# A minibinder against a bacterial NTF2 family protein

A tryptophan on one of the target's strands sits among phenylalanines and leucines, forming a hydrophobic patch next to a helical stretch with charged side chains. The target is a bacterial nuclear transport factor 2 (NTF2) family protein, possibly a single domain of it, and the binder is a 64-residue minibinder with two helices. All structures and changes in binding described here come from computer predictions, not measurements.

Target sequence: MAIISKILHNRKYIFLTVIFFTSCYNPFSPTLDQSDEDVPFITNQETPEEFFANFRYAYVFKDSLVYSNLLDSSFTFQYFNPDIGESGAFDSWRRNTELTTTGRLLRSFETIDLTWYRIFFENDIDESEKKIYRDFRLMLVNGDENISLFGSALFTLVKTQDGKWRIKLWVDETNY

Starting binder: MTDEEKILRLLQRFFQKVRAIAANAPDNGNMPKEIFKEILKVKKENSKELEKLIKEIEEREKKQ

Structure prediction before any mutation:
């Protein structure tokens, strides 16, 4: 629970966060850091870290097939929808909508980079199920325009019958 | 809500807004420009909130 608290008590980490966000306004040209040679391979997805590596691969190379293999058949994304009822309610979408959404995102940019950063929480529900809260940097480039931004994701990962780790549940805890 | 929770939720919100924009983008020939412009708006709004939060944290740590 205290990873962010450690970051906040360490001013170097706070400065790093600010620098990453502010540098997003500059023209960014990783130019070819995701070049044909820089990302070596798709992992076997047999550990959570190998899962995150394949998640990065799918974004960087805009590979919808690799992305689809990150999602369990029971995949659900949950979020708070303030437009439901008087005070809002949680809503969700399933695997097909997730694939469509991500496919559109990946096709929208000339260059994409995603870098996973720190795990804030990791809770073993059992041998085949983990809840992981992790942040990342995302870079989106079109021509001379670029956006670099930080995000975070709260996943429940499951080890499926083929021994691969996949997302069962993705939760957005933000309430508006 | 702790400062830690505020930062975590801000990072979640930012990414989910980007995903929501992609999910609702028109399926026409202007998709890349529209997506980029909308995401840039979200980045600007989120950056202001994050800067405000970081300034509040720094001021508290610096003096009390």
């Amino acid at each position: 629970m205290a990873i962010i608290s450690k970051i906040l008590h360490n001013r170097k980490y706070i400065f790093l966060t600010v620098i990453f966000f502010t540098s997003c306004y500059n023209p960014f040209s990783p130019t070819l850091d995701q070049s044909d040679e820089d990302v070596p391979f798709i992992t076997n997805q047999e550990t959570p870290e190998e899962f995150f590596a394949n998640f990065r691969y799918a974004y960087v190379f805009k590979d919808s097939l690799v992305y689809s293999n990150l999602l369990d058949s029971s995949f659900t994304f949950q979020y708070f929808n303030p437009d439901i009822g008087e005070s809002g309610a949680f809503d969700s979408w399933r695997r097909n909508t997730e694939l469509t959404t991500t496919g559109r995102l990946l096709r929208s940019f000339e260059t994409i980079d995603l870098t996973w950063y720190r795990i804030f929480f990791e809770n073993d529900i059992d041998e085949s199920e983990k809840k992981i809260y992790r942040d990342f940097r995302l870079m989106l480039v079109n021509g001379d325009e670029n956006i670099s931004l930080f995000g975070s994701a709260l996943f429940t990962l499951v080890k499926t019958q083929d021994g691969k780790w996949r997302i069962k549940l993705w939760v957005d805890e933000t309430n508006y | 809500m702790t400062d830690e929770e505020k930062i975590l939720r801000l990072l979640q919100r930012f990414f989910q807004k980007v995903r929501a924009i992609a999910a609702n983008a028109p399926d026409n020939g202007n998709m890349p420009k529209e997506i980029f412009k909308e995401i840039l708006k979200v980045k600007k709004e989120n950056s202001k909130e994050l800067e405000k939060l970081i300034k509040e944290i720094e001021e508290r740590e610096k003096k009390q």

Binder helix 1 lays F15 against the target's F136, L138 and W170, while helix 2 meets the target's F109 and I147. Each design makes one substitution in the parent, meaning the best binder so far, and is compared with it.

## Position 19 and the margins of the interface

With R19Y, in helix 1, the modelled interface deteriorates sharply. The parent's arginine forms a salt bridge with the target's E98 and rests against W170, whereas the tyrosine design cannot be placed reliably. Tyrosine could suit an aromatic neighbour, but it probably cannot make up for the lost charge pair.

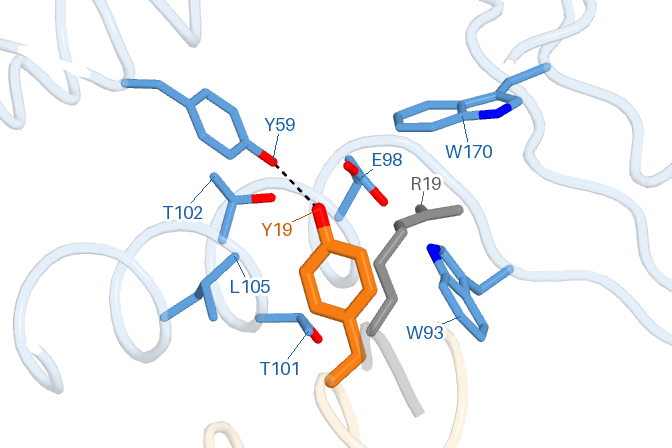
R19Y near the target's E98 and W170, with the old side chain in gray, the new one in orange and target residues in blue. These views use one predicted model apiece and draw its polar contacts as dashes; a bond that most other predictions lack is treated as absent in the text.

L50Q, in helix 2, leaves the modelled interaction about as strong as before. The leucine only grazes the target's T17 and F21, and glutamine makes no lasting contact. The pose shifts, bringing binder V18, A23 and A25 onto target L105, W93 and R104 respectively, but with no net benefit.

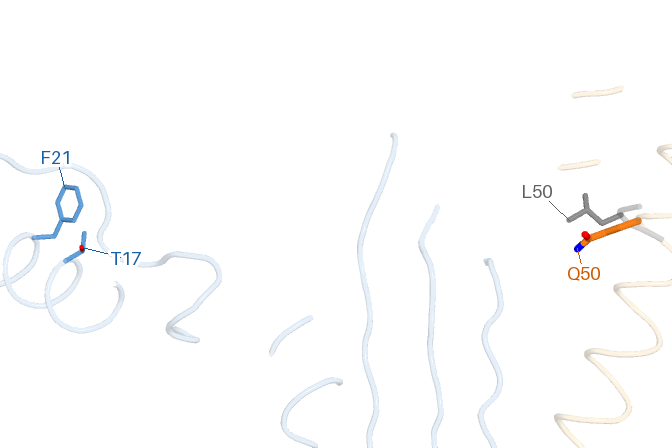
L50Q with the target's T17 and F21.

The modelled interface holds steady with E4D, near the start of helix 1. Glutamate lies against the target's S5, and the shorter aspartate gives up that contact while keeping the charge. The contact seems to be worth little.

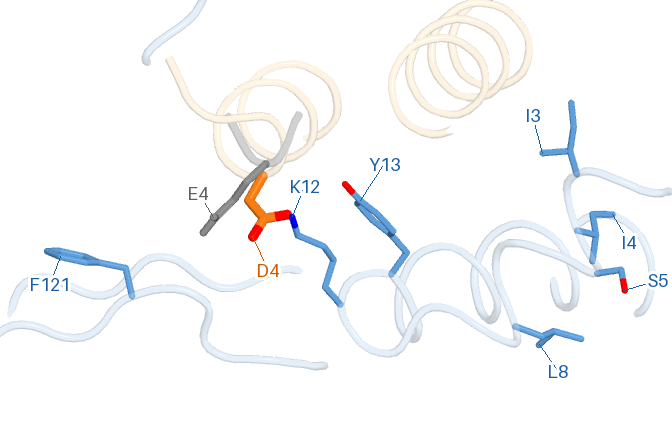
E4D with target residues including I4, S5 and Y13.

I35F, in helix 2, makes no real difference to the modelled interaction. Isoleucine touches the target's F109, but the phenylalanine finds no consistent partner. An aromatic neighbour evidently does not guarantee ring stacking.

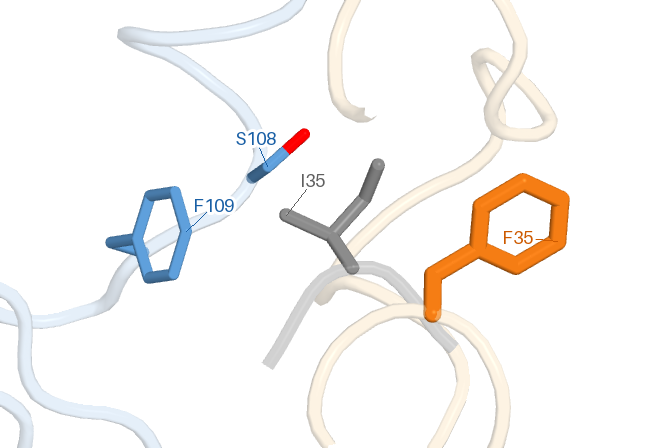
I35F beside the target's S108 and F109.

The modelled interaction gets weaker with R19H, and the helix 1 pose becomes uncertain. Histidine is shorter than arginine and mostly neutral, so it is probably a poor replacement in the salt bridge to the target's E98 and the packing against W170.

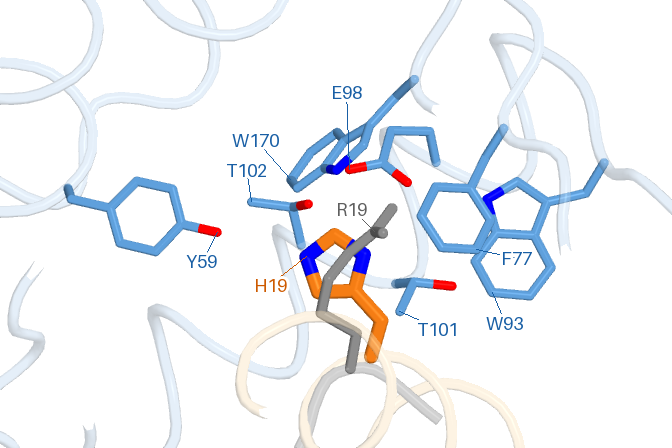
R19H among the target's W93, E98 and W170.

R19I makes the modelled interaction much weaker, again with no dependable pose. Isoleucine offers hydrophobic surface but no charge. Taken together, the tyrosine, histidine and isoleucine designs suggest that this spot needs a long cationic side chain, able to lie along the target's W170 and reach E98. The starting binder remains the parent.

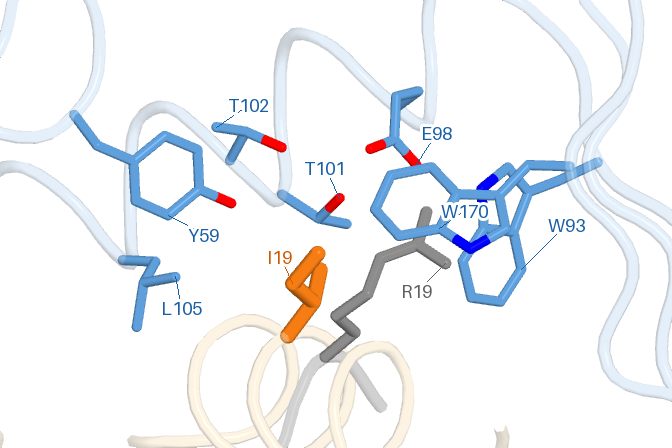
R19I with the target's E98, T101 and W170.

## The strand at S152 and the ends of the binder

With Q12N, in helix 1, the modelled interface improves greatly. Glutamine hydrogen bonds to the target's Y133 and the backbone of E173, and also contacts S152. Asparagine, one methylene shorter, leaves Y133 and E173 to nestle against G151, S152 and T174, with a hydrogen bond to the S152 backbone.

The pose shifts as well. Binder R9 gains a hydrogen bond to the target's T174 backbone, F14 reaches I147 and F15 reaches L149, while binder L8 loses its contacts with F120, Y133 and S152. The shorter amide may let the helix settle better on the sheet, so the gain need not all be local. This design becomes the parent.

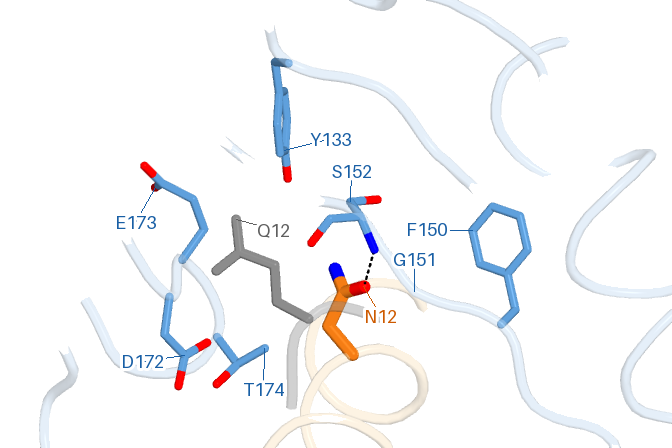
Q12N near the target's Y133, G151, S152 and T174.

L50I leaves the modelled interface essentially unchanged. Neither isomer keeps a contact with the target from this part of helix 2, so reshaping the side chain has little to act on.

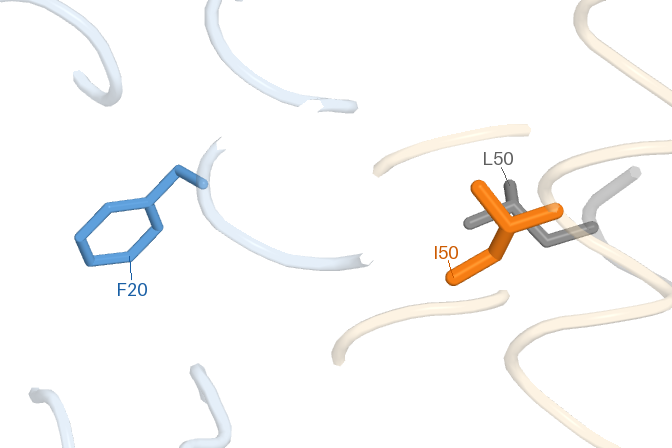
L50I with the target's F20.

For E4V, the modelled interface deteriorates severely. In this parent the glutamate touches the target's Y13, and with valine the binder has no reliable placement. That contact hardly explains so large an effect, given that aspartate was tolerated earlier. An uncharged, β-branched residue may be unsuited to the start of helix 1.

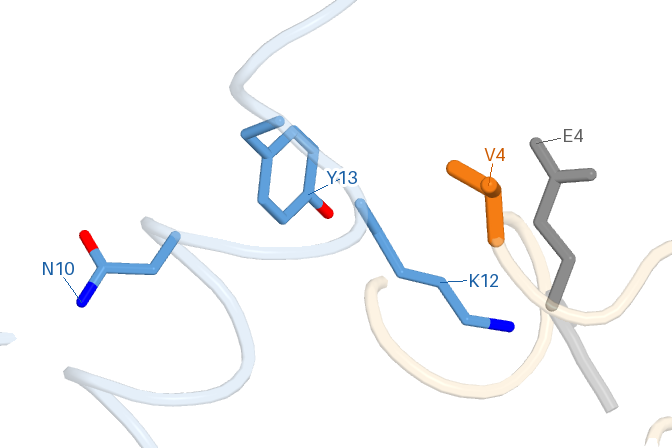
E4V near the target's N10, K12 and Y13.

The modelled interaction is much the same with E58H, late in helix 2. Neither glutamate nor histidine engages the target consistently, which probably explains why removing the charge matters so little.

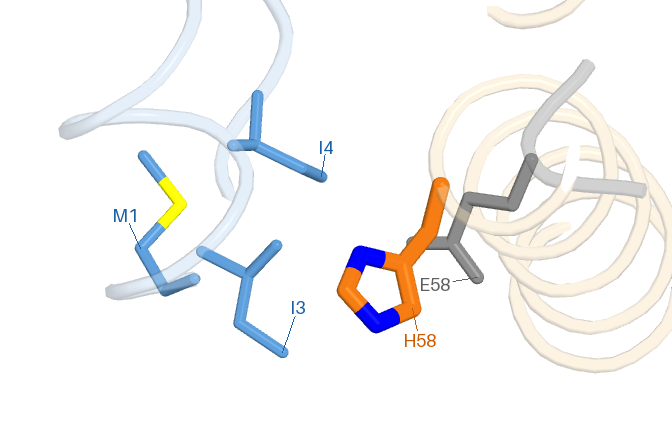
E58H with the target's M1, I3 and I4.

## The rim from R104 to F109, and the start of helix 1

F36R, in helix 2, makes the modelled interaction stronger. Phenylalanine lies against the target's F109, N142, E145 and I147. Arginine keeps F109 and N142, lets go of E145 and I147, and adds packing on S108 with a hydrogen bond to its backbone. This partly polar rim seems to suit a side chain with a hydrocarbon stem and a hydrogen-bond donor at its tip. The design becomes the parent, carrying Q12N and F36R.

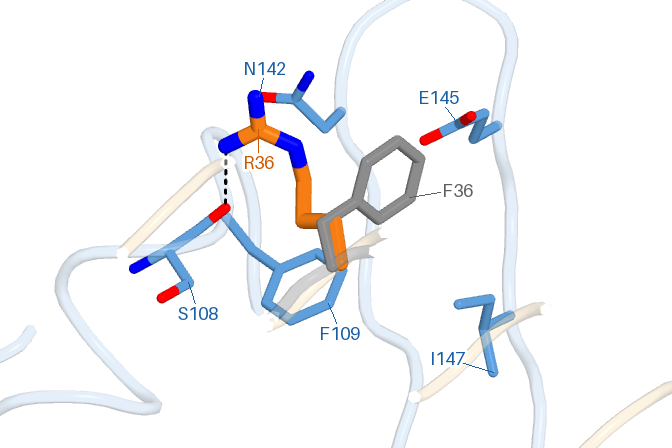
F36R among the target's S108, F109, N142, E145 and I147.

With E4R, the modelled interface neither improves nor deteriorates appreciably. The glutamate has no persistent target contact in this parent, and arginine gains none. The sign of the charge here appears unimportant.

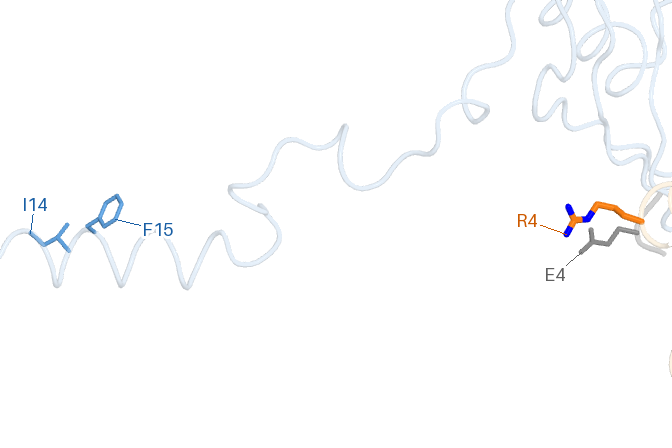
E4R with the target's I14 and F15.

The modelled interaction gets weaker with A22Y, in helix 1. Alanine sits against the target's T101, and its backbone hydrogen bonds to R104. Tyrosine keeps that bond and trades T101 for packing on R104, L105, S108 and F109, plus a hydrogen bond to S108.

However, the pose moves. Binder R9 gains a salt bridge to target E173, and R13 and Q16 pick up T174 and F77, but binder V18, M31 and P32 lose L105, R104 and S108 respectively. The ring probably takes up room that its neighbours were using, so a well-connected side chain can still cost the interface overall.

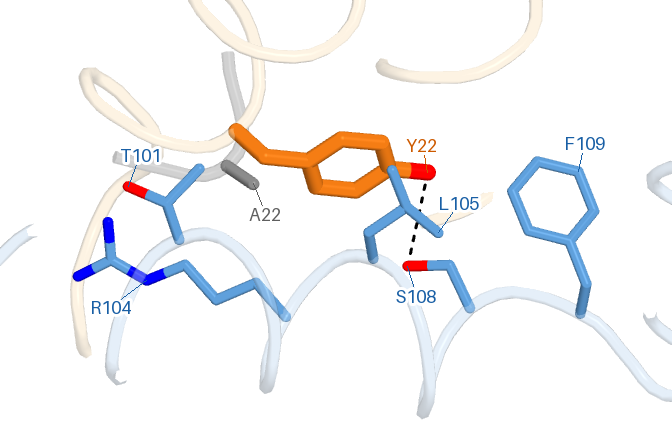
A22Y against the target's T101, R104, L105, S108 and F109.

E4D, now made in the parent with Q12N and F36R, has no clear effect on the modelled interface. Neither acid holds onto the target. Elsewhere, binder R9 gains packing on target T174 and binder A25 loses its backbone hydrogen bond to R104, changes that may offset each other.

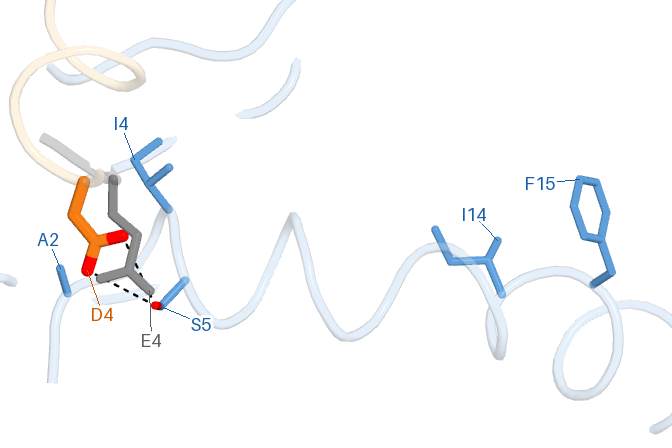
E4D with target residues including I4, S5 and I14.

The modelled interaction stays level with D27N, in the loop between the binder's helices. Aspartate and asparagine both merely brush the target's R104. The acid makes no salt bridge there, so neutralizing it presumably costs little.

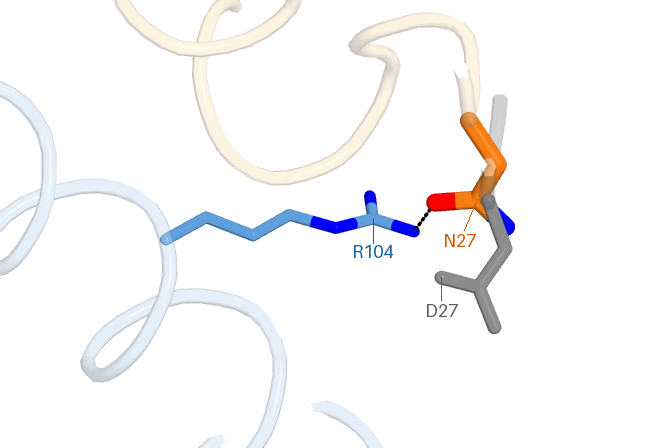
D27N beside the target's R104.

## The strand at I147 and L149

With F14V, in helix 1, the modelled interface deteriorates. Phenylalanine spans the target's I147 and L149, while valine reaches only L149. The smaller side chain probably leaves part of this hydrophobic strand uncovered.

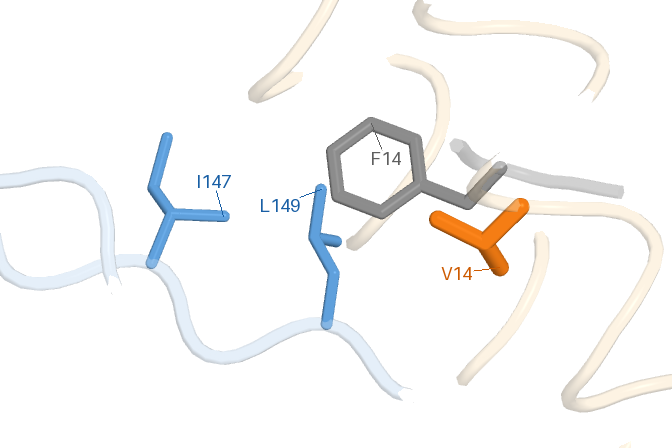
F14V with the target's I147 and L149.

K43E, in helix 2, leaves the modelled interaction roughly where it was. Lysine rests on the target's I147, and glutamate only skims it. Neither this contact nor the positive charge seems to contribute much.

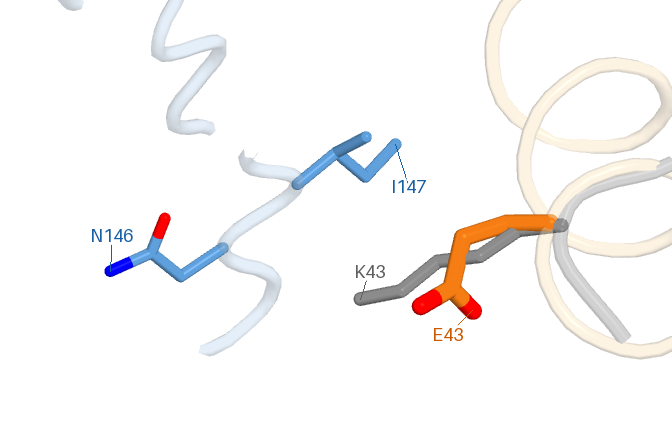
K43E near the target's N146 and I147.

## What the target wants from a binder

The best design overall combines Q12N and F36R. Its modelled interaction is much stronger than that of the starting binder, and its interface is predicted with confidence.

Final binder: MTDEEKILRLLNRFFQKVRAIAANAPDNGNMPKEIRKEILKVKKENSKELEKLIKEIEEREKKQ

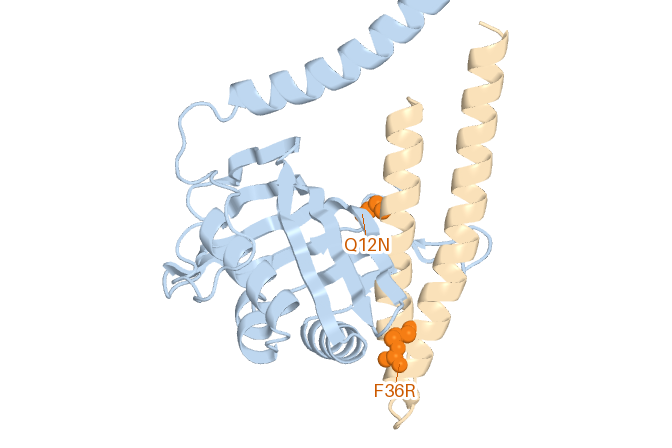
The final complex, with the target in pale blue, the binder in pale orange and the side chains changed by Q12N and F36R as orange spheres.

The predictions favor an interface carried mainly by helix 1. Binder position 19 needs arginine, among the residues tried, pairing with the target's E98 while lying against F77, W93 and W170. Position 12 does best with a short amide at the target's G151 and S152, and position 14 with a large hydrophobe covering I147 and L149. Position 22, next to the target's T101, fares better with a small side chain. Binder F15 fills the patch of F136, L138, L149 and W170, although no substitution tests it.

On helix 2, the predictions favor arginine at position 36, where it packs against the target's F109 and hydrogen bonds to the S108 backbone. Binder I39 and L40, also untested, add hydrophobic contact with the target's I147. Positions 27, 35, 43, 50 and 58 accept the substitutions tried without benefit, and position 4 accepts either charge.

The changes to avoid, according to the predictions, are removing the cation at 19, shrinking the side chain at 14, putting a bulky ring at 22 and placing valine at 4.